# Editing a minibinder against an archaeal Lrp/AsnC regulator

The target is an Lrp/AsnC family transcriptional regulator from Archaea.

Target sequence: MIDGTDKAIIQILEDNARASFLDVAKQLKISESTARKRIHNLESEGIIKKYSAIIEPVKVGYGSVALVGIDVISERFLSVAKALTEFDNVKFVATCTGDHMLMVEIWMEKPYELRNFISEKIAKLEGVIRTCPAIINEKLKG

Starting binder sequence: SPEDPFSKEGIKEMMKRHRKTARELLAQAKKTGSEKDVRNLLMQLQMYIGIMAYFDEQGMATDEDRERVKNFVKKILKELLQ

Backbone model:
Amino acid sequence: MIDGTDKAIIQILEDNARASFLDVAKQLKISESTARKRIHNLESEGIIKKYSAIIEPVKVGYGSVALVGIDVISERFLSVAKALTEFDNVKFVATCTGDHMLMVEIWMEKPYELRNFISEKIAKLEGVIRTCPAIINEKLKG
Amino acid sequence: SPEDPFSKEGIKEMMKRHRKTARELLAQAKKTGSEKDVRNLLMQLQMYIGIMAYFDEQGMATDEDRERVKNFVKKILKELLQ
Repeated sequence: MIDGTDKAIIQILEDNARASFLDVAKQLKISESTARKRIHNLESEGIIKKYSAIIEPVKVGYGSVALVGIDVISERFLSVAKALTEFDNVKFVATCTGDHMLMVEIWMEKPYELRNFISEKIAKLEGVIRTCPAIINEKLKG
Repeated sequence: SPEDPFSKEGIKEMMKRHRKTARELLAQAKKTGSEKDVRNLLMQLQMYIGIMAYFDEQGMATDEDRERVKNFVKKILKELLQ
């Protein structure tokens, strides 16, 4: 599927998504034309899904961030998951093995807003059995 | 992986991935015999059935889809109980 050059390109872009085709080419000792073609292929194949910034939440006004485990009755499971993807402040939604069926990351400005969002917007979705929030104190990587 | 995970194609891929994980959890549960590993498998099957329920509710499911789910769940449970 991908070769060693593609893996190295991915590593460079994971470390610095603003690396130019020339920067990548220089690091890998390949032509700029080759770097460009490989990156475009990675994009067109969906291996590189998108480019986005990684944001420090507190510095942009999000003082409360949580991972929330959510359990749902089977017949409502995917409907609830879909509803969760529609909230702008829900930063990811995943189906999971382990202790919970769904895991979400939620950003809110203030702790009371986070508690209210969980209790009023998530826990009240039809079929939700329980919510298990874990407040993030510090992301040590990511 | 489809860009819209809730499209017909996206849900079929999700079901395929959930079947793969269920087979892995079955192998683990048979290896250990532990209550926790059995619960993990059973929850995976519950999620798989829940995905099928949504697929059906949206009018996307065929009889082949329903039969695949039924047969898969029966096979996994039969193997677990052996």

Every structure and binding effect described here is predicted by computation, not measured.

## 1. Phe6Leu and Glu57Asp

Phe6, in a binder loop, lies against the target's helical residues Leu78, Ala81, Lys82 and Thr85, while Glu57, in the binder's second helix, grazes target Ser79. Shortening both brings a large predicted loss, and the starting design remains the parent sequence. The complex cannot be placed reliably; leucine may cover too little of the helix, though either edit could be responsible.

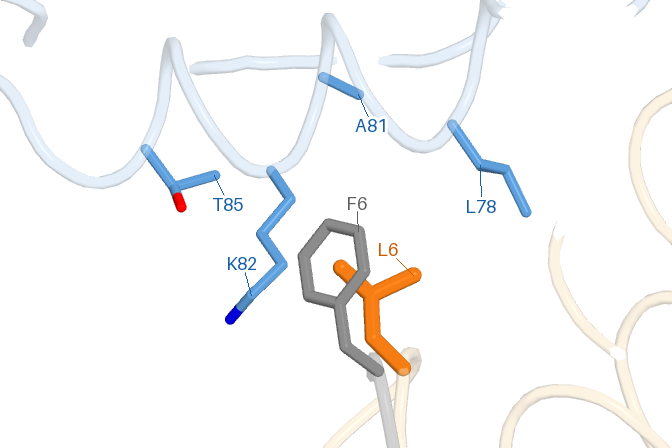
Binder edit Phe6Leu beside target Leu78, Ala81, Lys82 and Thr85, with the old side chain gray, the new one orange and target residues blue. Throughout, dashed lines are the polar contacts of just the one model drawn; the description keeps to bonds found in a majority of the models.

## 2. Met47Gln and Ala53Ile

In the binder's second helix, Met47 rests on target Phe77 and Met101, and Ala53 just reaches target Glu75. This design is predicted to bind more tightly and becomes the parent sequence. Gln47 keeps methionine's contacts and adds a hydrogen bond to the target's Cys96 backbone, while Ile53 settles against Glu75. Binder Gln46 gains contacts with target Ser74 and Met101, and binder Ile51 with target Leu78. Both added packing and the new polar anchor plausibly contribute.

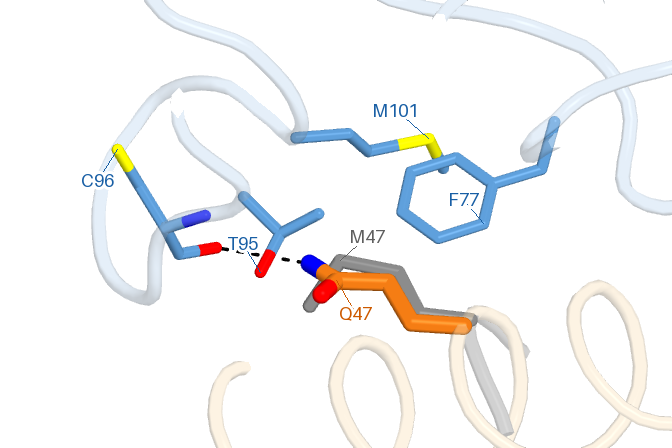
Binder edit Met47Gln with target Phe77, Thr95, Cys96 and Met101.

## 3. His18Ser and Ile51Phe

His18, in the binder's first helix, contacts target Thr95; Ile51, in the second, meets target Phe77 and Leu78. The pair is predicted to be very harmful. Ser18 has no lasting contact, Phe51 keeps isoleucine's partners, and binder Gln46 loses a hydrogen bond to target Ser74. The larger ring may shift the helix, but its effect cannot be separated from the loss of histidine.

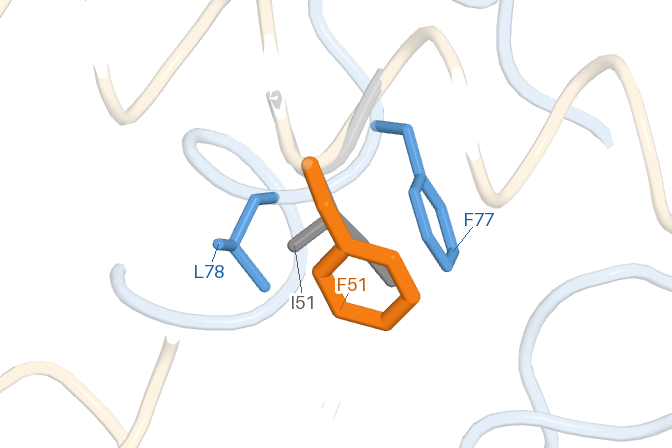
Binder edit Ile51Phe with target Phe77 and Leu78.

## 4. Phe6Trp and Gln46Val

Binder Phe6 covers the target helix from Leu78 to Thr85, and binder Gln46 hydrogen-bonds to target Ser74 and touches Met101. The result is a predicted loss. Trp6 misses Thr85, and binder Ile11 leaves Leu78. Val46 retains a backbone hydrogen bond to Ser74 but gives up glutamine's other bond and its Met101 contact. Either the bulkier ring or valine, a relatively poor helix former, could be at fault.

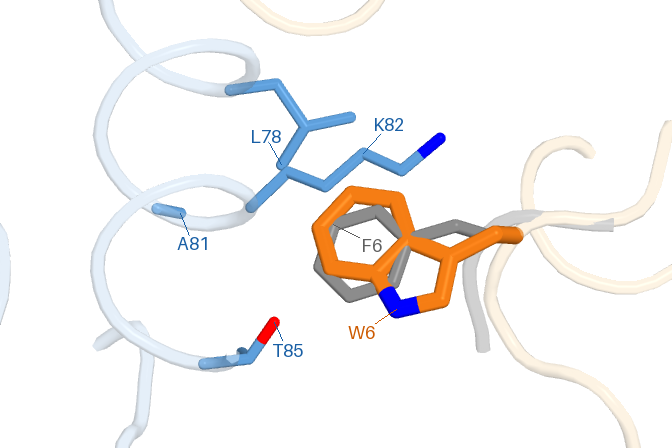
Binder edit Phe6Trp with target Leu78, Ala81, Lys82 and Thr85.

## 5. Phe6Glu, His18Asn, Leu25Ile and Gln47Glu

These edits replace binder Phe6 on the target's Leu78 helix, His18 at target Thr95, Leu25 near target Thr97, and Gln47 at the target's Cys96 backbone. The design is predicted to bind far more weakly, and no dependable binding arrangement emerges. Both glutamates bring charge to largely nonpolar surroundings, and Glu47 lacks glutamine's hydrogen-bond donor. These are plausible costs, though none is tested alone.

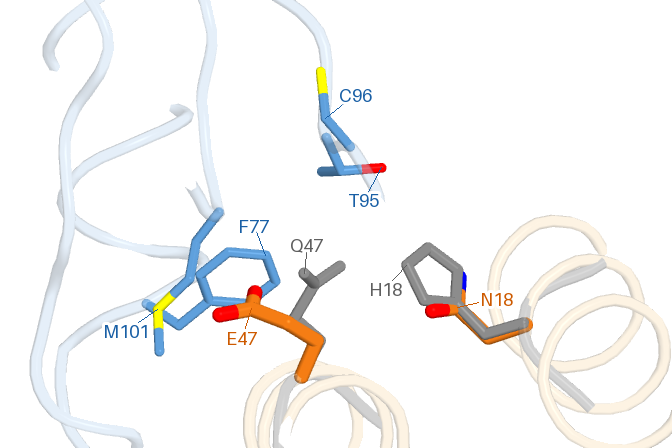
Binder edits Gln47Glu and His18Asn, overlaid on the parent's pose, with target Phe77, Thr95, Cys96 and Met101.

## 6. Phe6Tyr and Glu57Ser

Binder Phe6 sits on target Leu78, Ala81, Lys82 and Thr85, and in this parent binder Glu57 forms a salt bridge with target Arg76. A large predicted loss follows. Tyr6 hydrogen-bonds to the Leu78 and Lys82 backbone but leaves Ala81 and Thr85, and binder Ile11 parts from Leu78. Ser57 makes no persistent contact. The new bonds apparently cannot repay the lost packing and salt bridge.

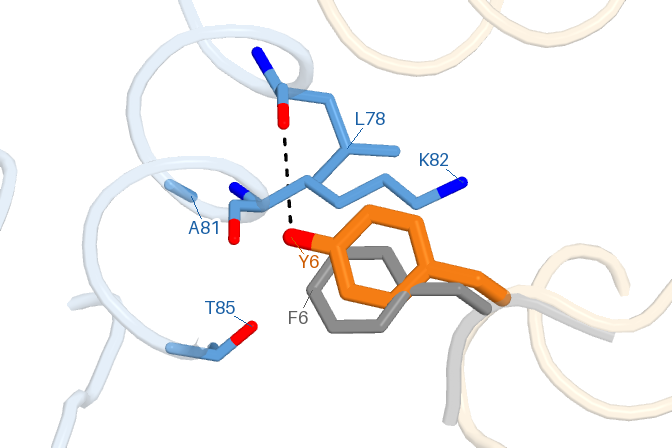
Binder edit Phe6Tyr with target Leu78, Ala81, Lys82 and Thr85.

## 7. Phe6Tyr and Asn40Lys

The hydroxyl is again added to binder Phe6 on the target helix, now with an edit to second-helix Asn40, which skims target Gly98. This combination is predicted to be strongly harmful. Lys40 remains marginal, while Tyr6 bonds to the target's Lys82 backbone and again misses Ala81 and Thr85. Binder Ile11 loses target Leu78, and binder Gln46 a bond to target Ser74. Because Glu57 is intact here, suspicion falls on tyrosine.

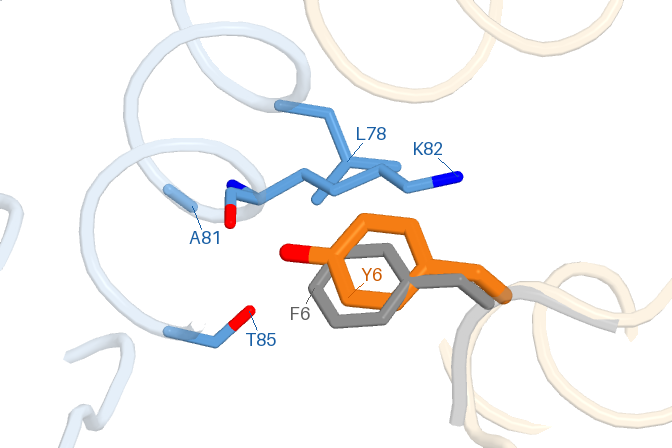
Binder edit Phe6Tyr beside the target's Leu78, Ala81, Lys82 and Thr85.

## 8. Glu3Asp, Asn40His, Gln46Gly and Ile49Lys

Binder Glu3, in a loop, and Ile49, in the second helix, have no regular target partners. Binder Asn40 skims target Gly98, and Gln46 engages target Ser74 and Met101. Together the edits give a predicted gain, and all four enter the parent sequence.

His40 lies against Gly98 and hydrogen-bonds to its backbone and to target Asp99, which also gains a salt bridge from binder Arg39. Gly46 keeps only the backbone bond to Ser74, so glutamine's side chain appears dispensable here. Asp3 and Lys49 stay clear of the target. The firmer hold on the Gly98–Asp99 loop is the likeliest explanation, although no edit is isolated.

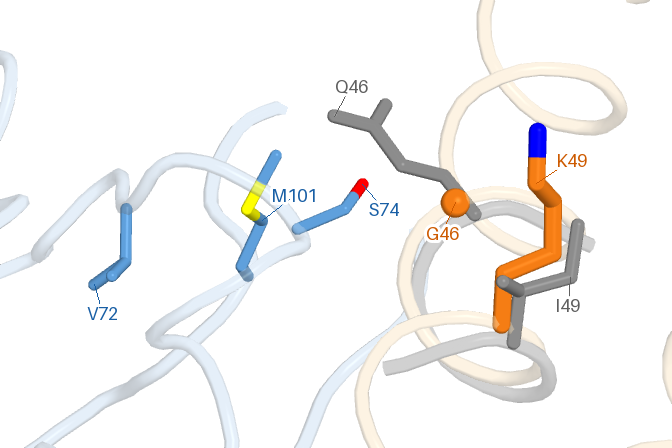
Binder edits Gln46Gly and Ile49Lys with target Val72, Ser74 and Met101.

## 9. Phe6Trp and Gln47Arg

Binder Phe6 now touches target Leu78, Lys82 and Thr85; binder Gln47 lies on target Phe77 and Met101 and bonds to the Cys96 backbone. The edits are predicted to be harmless but no improvement, so the parent sequence stands.

Trp6 trades Thr85 for Ala81. Arg47 preserves glutamine's contacts and adds bonds to the target's His100 and Met101 backbone, and binder His18 bonds to target Thr95. Meanwhile, binder Ile11, His40 and Met43 lose contacts with target Leu78, Gly98 and Thr97, respectively. Gains and losses may cancel.

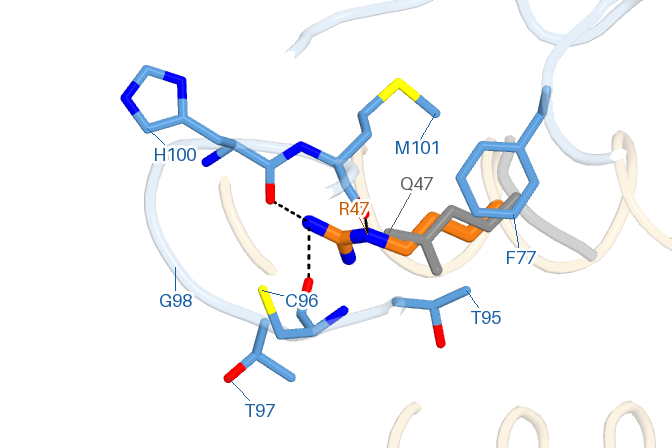
Binder edit Gln47Arg with target Phe77, Cys96, His100, Met101 and nearby residues.

## 10. Thr21His and Gly50Gln

Thr21, in the binder's first helix, brushes target Thr97; Gly50, in the second, lies just off target Ser74, Phe77 and Leu78. Enlarging both produces a large predicted loss. The binder's position becomes uncertain. Glycine may allow a close approach between helices that a long side chain obstructs, although His21 could also interfere.

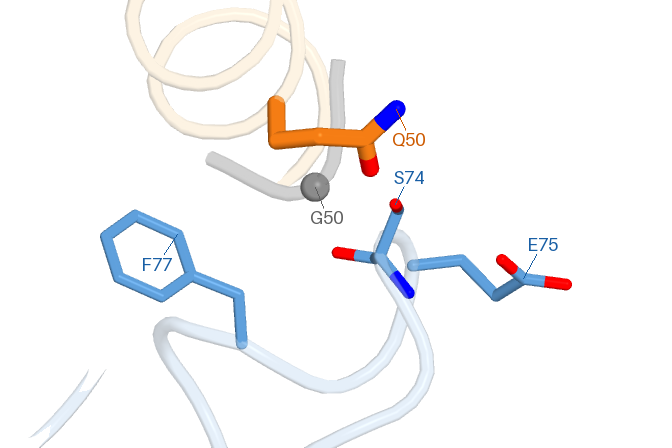
Binder edit Gly50Gln with target Ser74, Glu75 and Phe77.

## 11. Met43Asn and Val69Ala

Met43, in the binder's second helix, spreads over target residues Thr97 to Met101. Val69, in the third helix, has no sustained target contact. The design is predicted to bind more tightly and is adopted as the parent sequence.

Asn43 hydrogen-bonds to the target backbone at Gly98 and His100, while binder His40 gives up its own bond to Gly98. A small amide probably suits this loop's available backbone groups better than a nonpolar chain does. Ala69 stays away from the target, though an indirect contribution is possible.

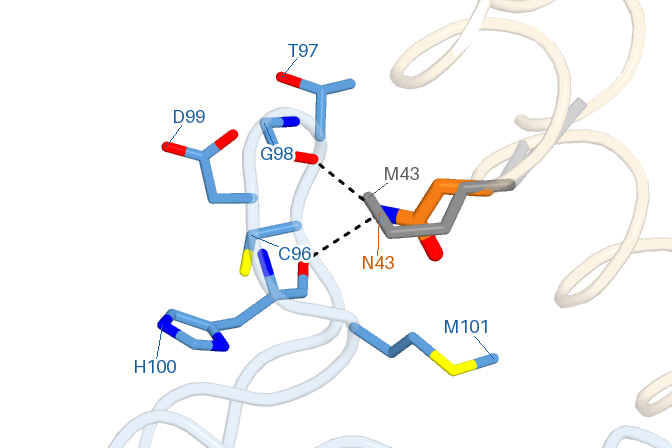
Binder edit Met43Asn with target residues Cys96 through Met101.

## 12. Leu25His and Gln47Leu

Leu25, in the binder's first helix, now rests on target Thr97, and binder Gln47 contacts target Phe77, Met101 and the Cys96 backbone. Replacing them is predicted to be very harmful. His25 still meets Thr97, and Leu47 still meets Phe77 and Met101, but the Cys96 hydrogen bond disappears. Leucine may cover a polar backbone group without satisfying it; histidine's share of the loss is unknown.

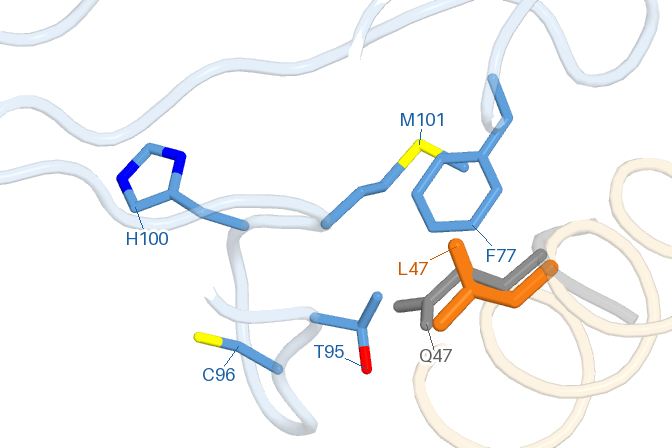
Binder edit Gln47Leu with target Phe77, Thr95, Cys96, His100 and Met101.

## 13. Phe6Tyr, Gln47Asn, Gly50Glu and Glu57Gln

Binder Phe6 contacts the target's Leu78 helix, and binder Gln47 its Cys96 backbone. Binder Gly50 lies near target Ser74, Phe77 and Leu78, and Glu57 near target Glu75 and Ser79. The predicted loss is large, and no trustworthy complex is obtained. Besides the suspect tyrosine, Asn47 may be too short to reach Cys96, and Glu50 may crowd a tight space.

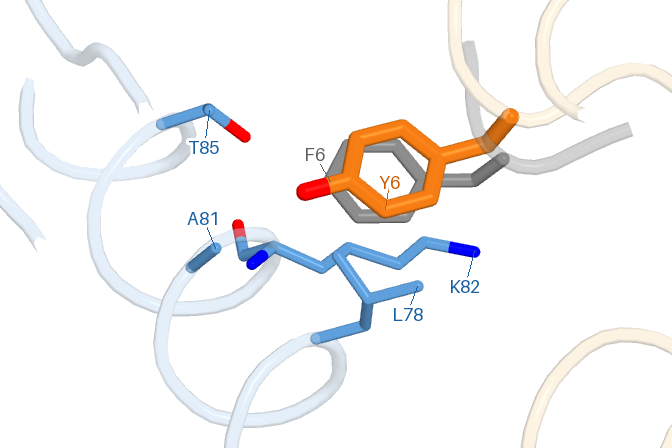
Binder edit Phe6Tyr with target Leu78, Ala81, Lys82 and Thr85.

## 14. Phe6Tyr and Gln47Arg

The edits again concern binder Phe6, on target Leu78, Lys82 and Thr85, and binder Gln47, on target Phe77, Cys96 and Met101. This design is predicted to bind much more weakly. Arg47 keeps those partners and adds target Thr97 and a bond to the His100 backbone. Tyr6 bonds to the Lys82 backbone but loses Thr85. Arginine was tolerated alongside tryptophan in design 9, which points toward the hydroxyl, although the parent sequence has since changed.

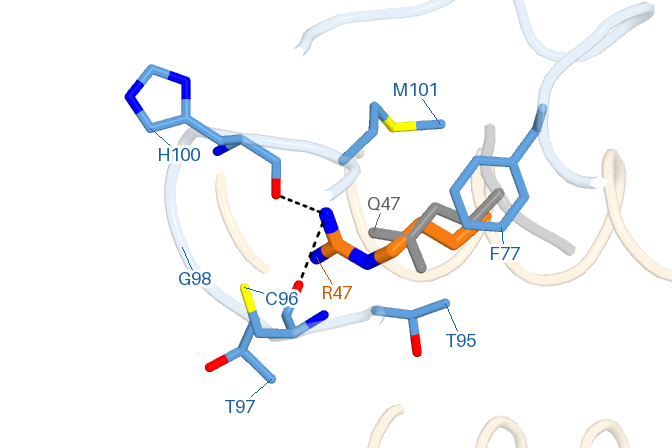
Binder edit Gln47Arg with target Phe77, Cys96, Thr97, His100, Met101 and their neighbors.

## 15. His40Asn and Gln47Met

Binder His40 touches target Gly98 and bonds to Asp99, while binder Gln47 bonds to the target's Cys96 backbone. Restoring both starting residues gives a predicted loss. Asn40 hardly reaches Gly98, and Met47 keeps target Phe77 and Met101 without the Cys96 bond. Binder Arg39 also loses its salt bridge to Asp99, and Asn43 its bond to Gly98, suggesting that the contacts along this loop support one another.

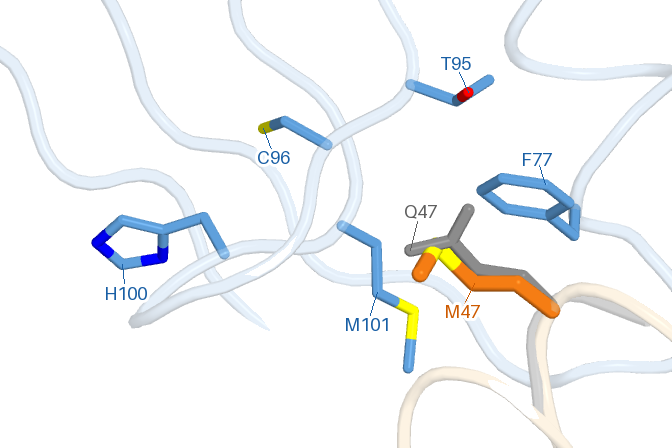
Binder edit Gln47Met with target Phe77, Thr95, Cys96, His100 and Met101.

## 16. Phe6Asp and Ile53Val

Binder Phe6 lies on target Leu78, Lys82 and Thr85, and binder Ile53 against target Glu75. The substitutions are predicted to be severely harmful. With no credible placement, the cause must be inferred: exchanging an aromatic ring for a short, charged group is probably more disruptive than trimming isoleucine.

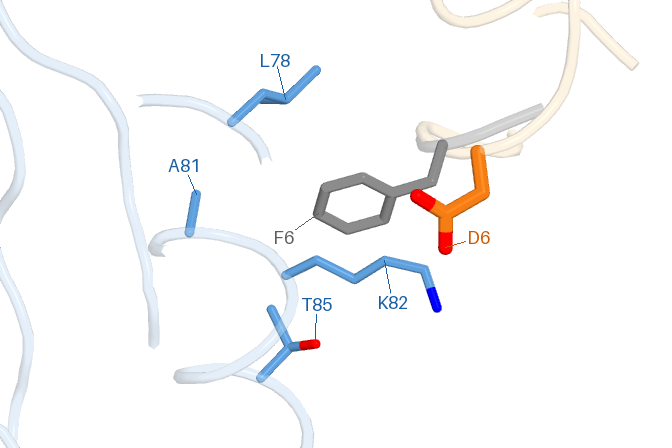
Binder edit Phe6Asp, superimposed on the parent's pose, with target Leu78, Ala81, Lys82 and Thr85.

## 17. Ile11Ala and Gln47Met

Ile11, in the binder's first helix, contacts target Leu78, and binder Gln47 bonds to the target's Cys96 backbone. Weaker binding is predicted. Ala11 falls short of the target, and Met47 retains only target Phe77 and Met101. The missing Cys96 bond, shared with design 15, is a likely cost, to which the lost nonpolar contact may add.

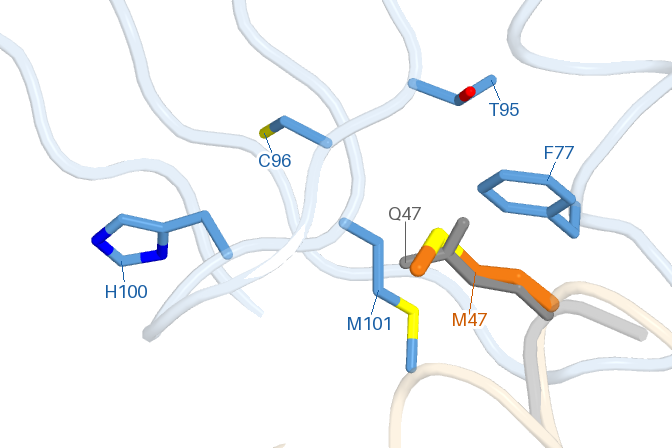
Binder edit Gln47Met beside the target's Phe77, Thr95, Cys96, His100 and Met101.

## 18. Phe6Tyr, His18Phe, Gln47Leu and Ile51Ala

Binder Phe6 and Ile51 flank target Leu78, binder Ile51 and Gln47 share target Phe77, and binder His18 now only grazes target Thr95. The set yields a large predicted loss.

Phe18 gains packing against Phe77 and Thr95, binder His40 against target Asp99, and Tyr6 bonds to the target's Leu78 and Lys82 backbone. However, Tyr6 leaves target Thr85, Leu47 lacks the bond to target Cys96, Ala51 and binder Ile11 lose Leu78, and binder Tyr54 loses target Ser79. These combined losses seem to outweigh the additions.

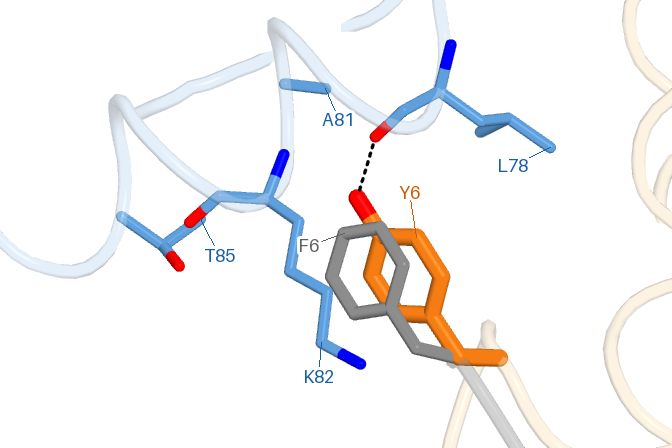
Binder edit Phe6Tyr with target Leu78, Ala81, Lys82 and Thr85.

## 19. Phe6Glu and Leu25Asn

Binder Phe6 covers target Leu78, Lys82 and Thr85, and binder Leu25 meets target Thr97. Making both polar is predicted to weaken binding greatly. The binder's location is unresolved. Any attraction between glutamate and Lys82 apparently fails to replace the nonpolar contacts.

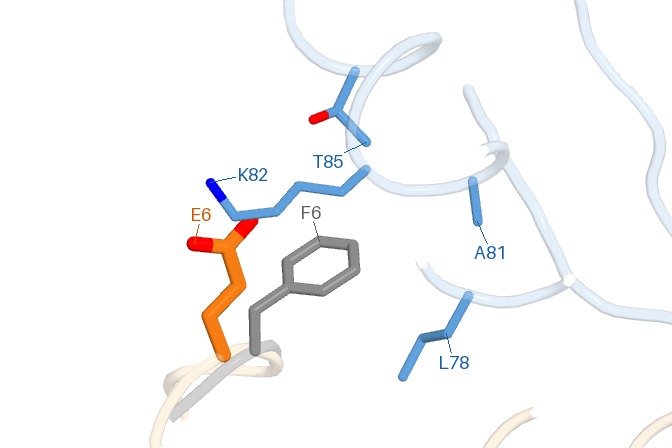
Binder edit Phe6Glu, laid over the parent's pose, with target Leu78, Ala81, Lys82 and Thr85.

## The best design and what the predictions favor

Design 11 is the best overall, with a large predicted gain over the start and a confidently modelled interface. It carries Glu3Asp, Asn40His, Met43Asn, Gln46Gly, Met47Gln, Ile49Lys, Ala53Ile and Val69Ala.

Final binder sequence: SPDDPFSKEGIKEMMKRHRKTARELLAQAKKTGSEKDVRHLLNQLGQYKGIMIYFDEQGMATDEDRERAKNFVKKILKELLQ

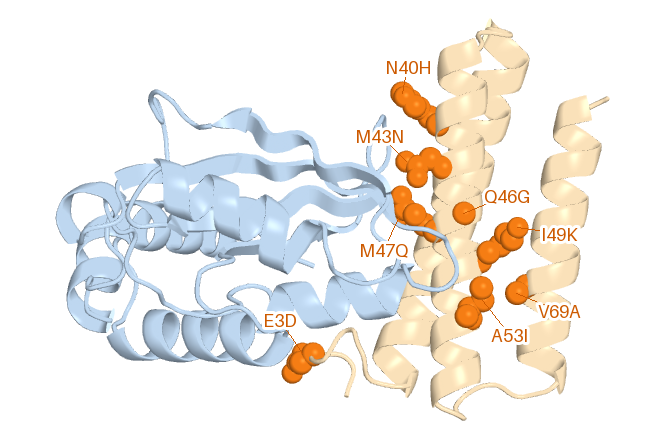
The whole final complex, with the target pale blue, the binder pale orange and side chains that differ from the start as orange spheres.

On the target helix bearing Phe77 and Leu78, the predictions favor nonpolar cover from binder Phe6, Ile11, Met14, Ile51 and Tyr54, with Ile53 beside target Glu75. Phenylalanine is the best-supported residue at binder position 6. Tryptophan gives mixed results, and every design with tyrosine, leucine or an acid there shows a large predicted loss.

Along the target's Cys96–His100 loop, they favor polar partners: binder Arg39 and His40 for Asp99, and Asn43 for the Gly98 and His100 backbone, with binder Leu25 resting on Thr97. Binder position 47 joins the two regions and appears to need a long side chain that lies on target Phe77 and Met101 while donating a hydrogen bond to Cys96. Glutamine does this, and arginine may serve. Binder position 46 can bond to target Ser74 through its backbone alone.

The predictions argue against a purely nonpolar residue at binder position 47, a long side chain replacing Gly50, and hydrogen bonds gained at the expense of packing around target Leu78. Since every design combines edits, these preferences are inferences from recurring patterns.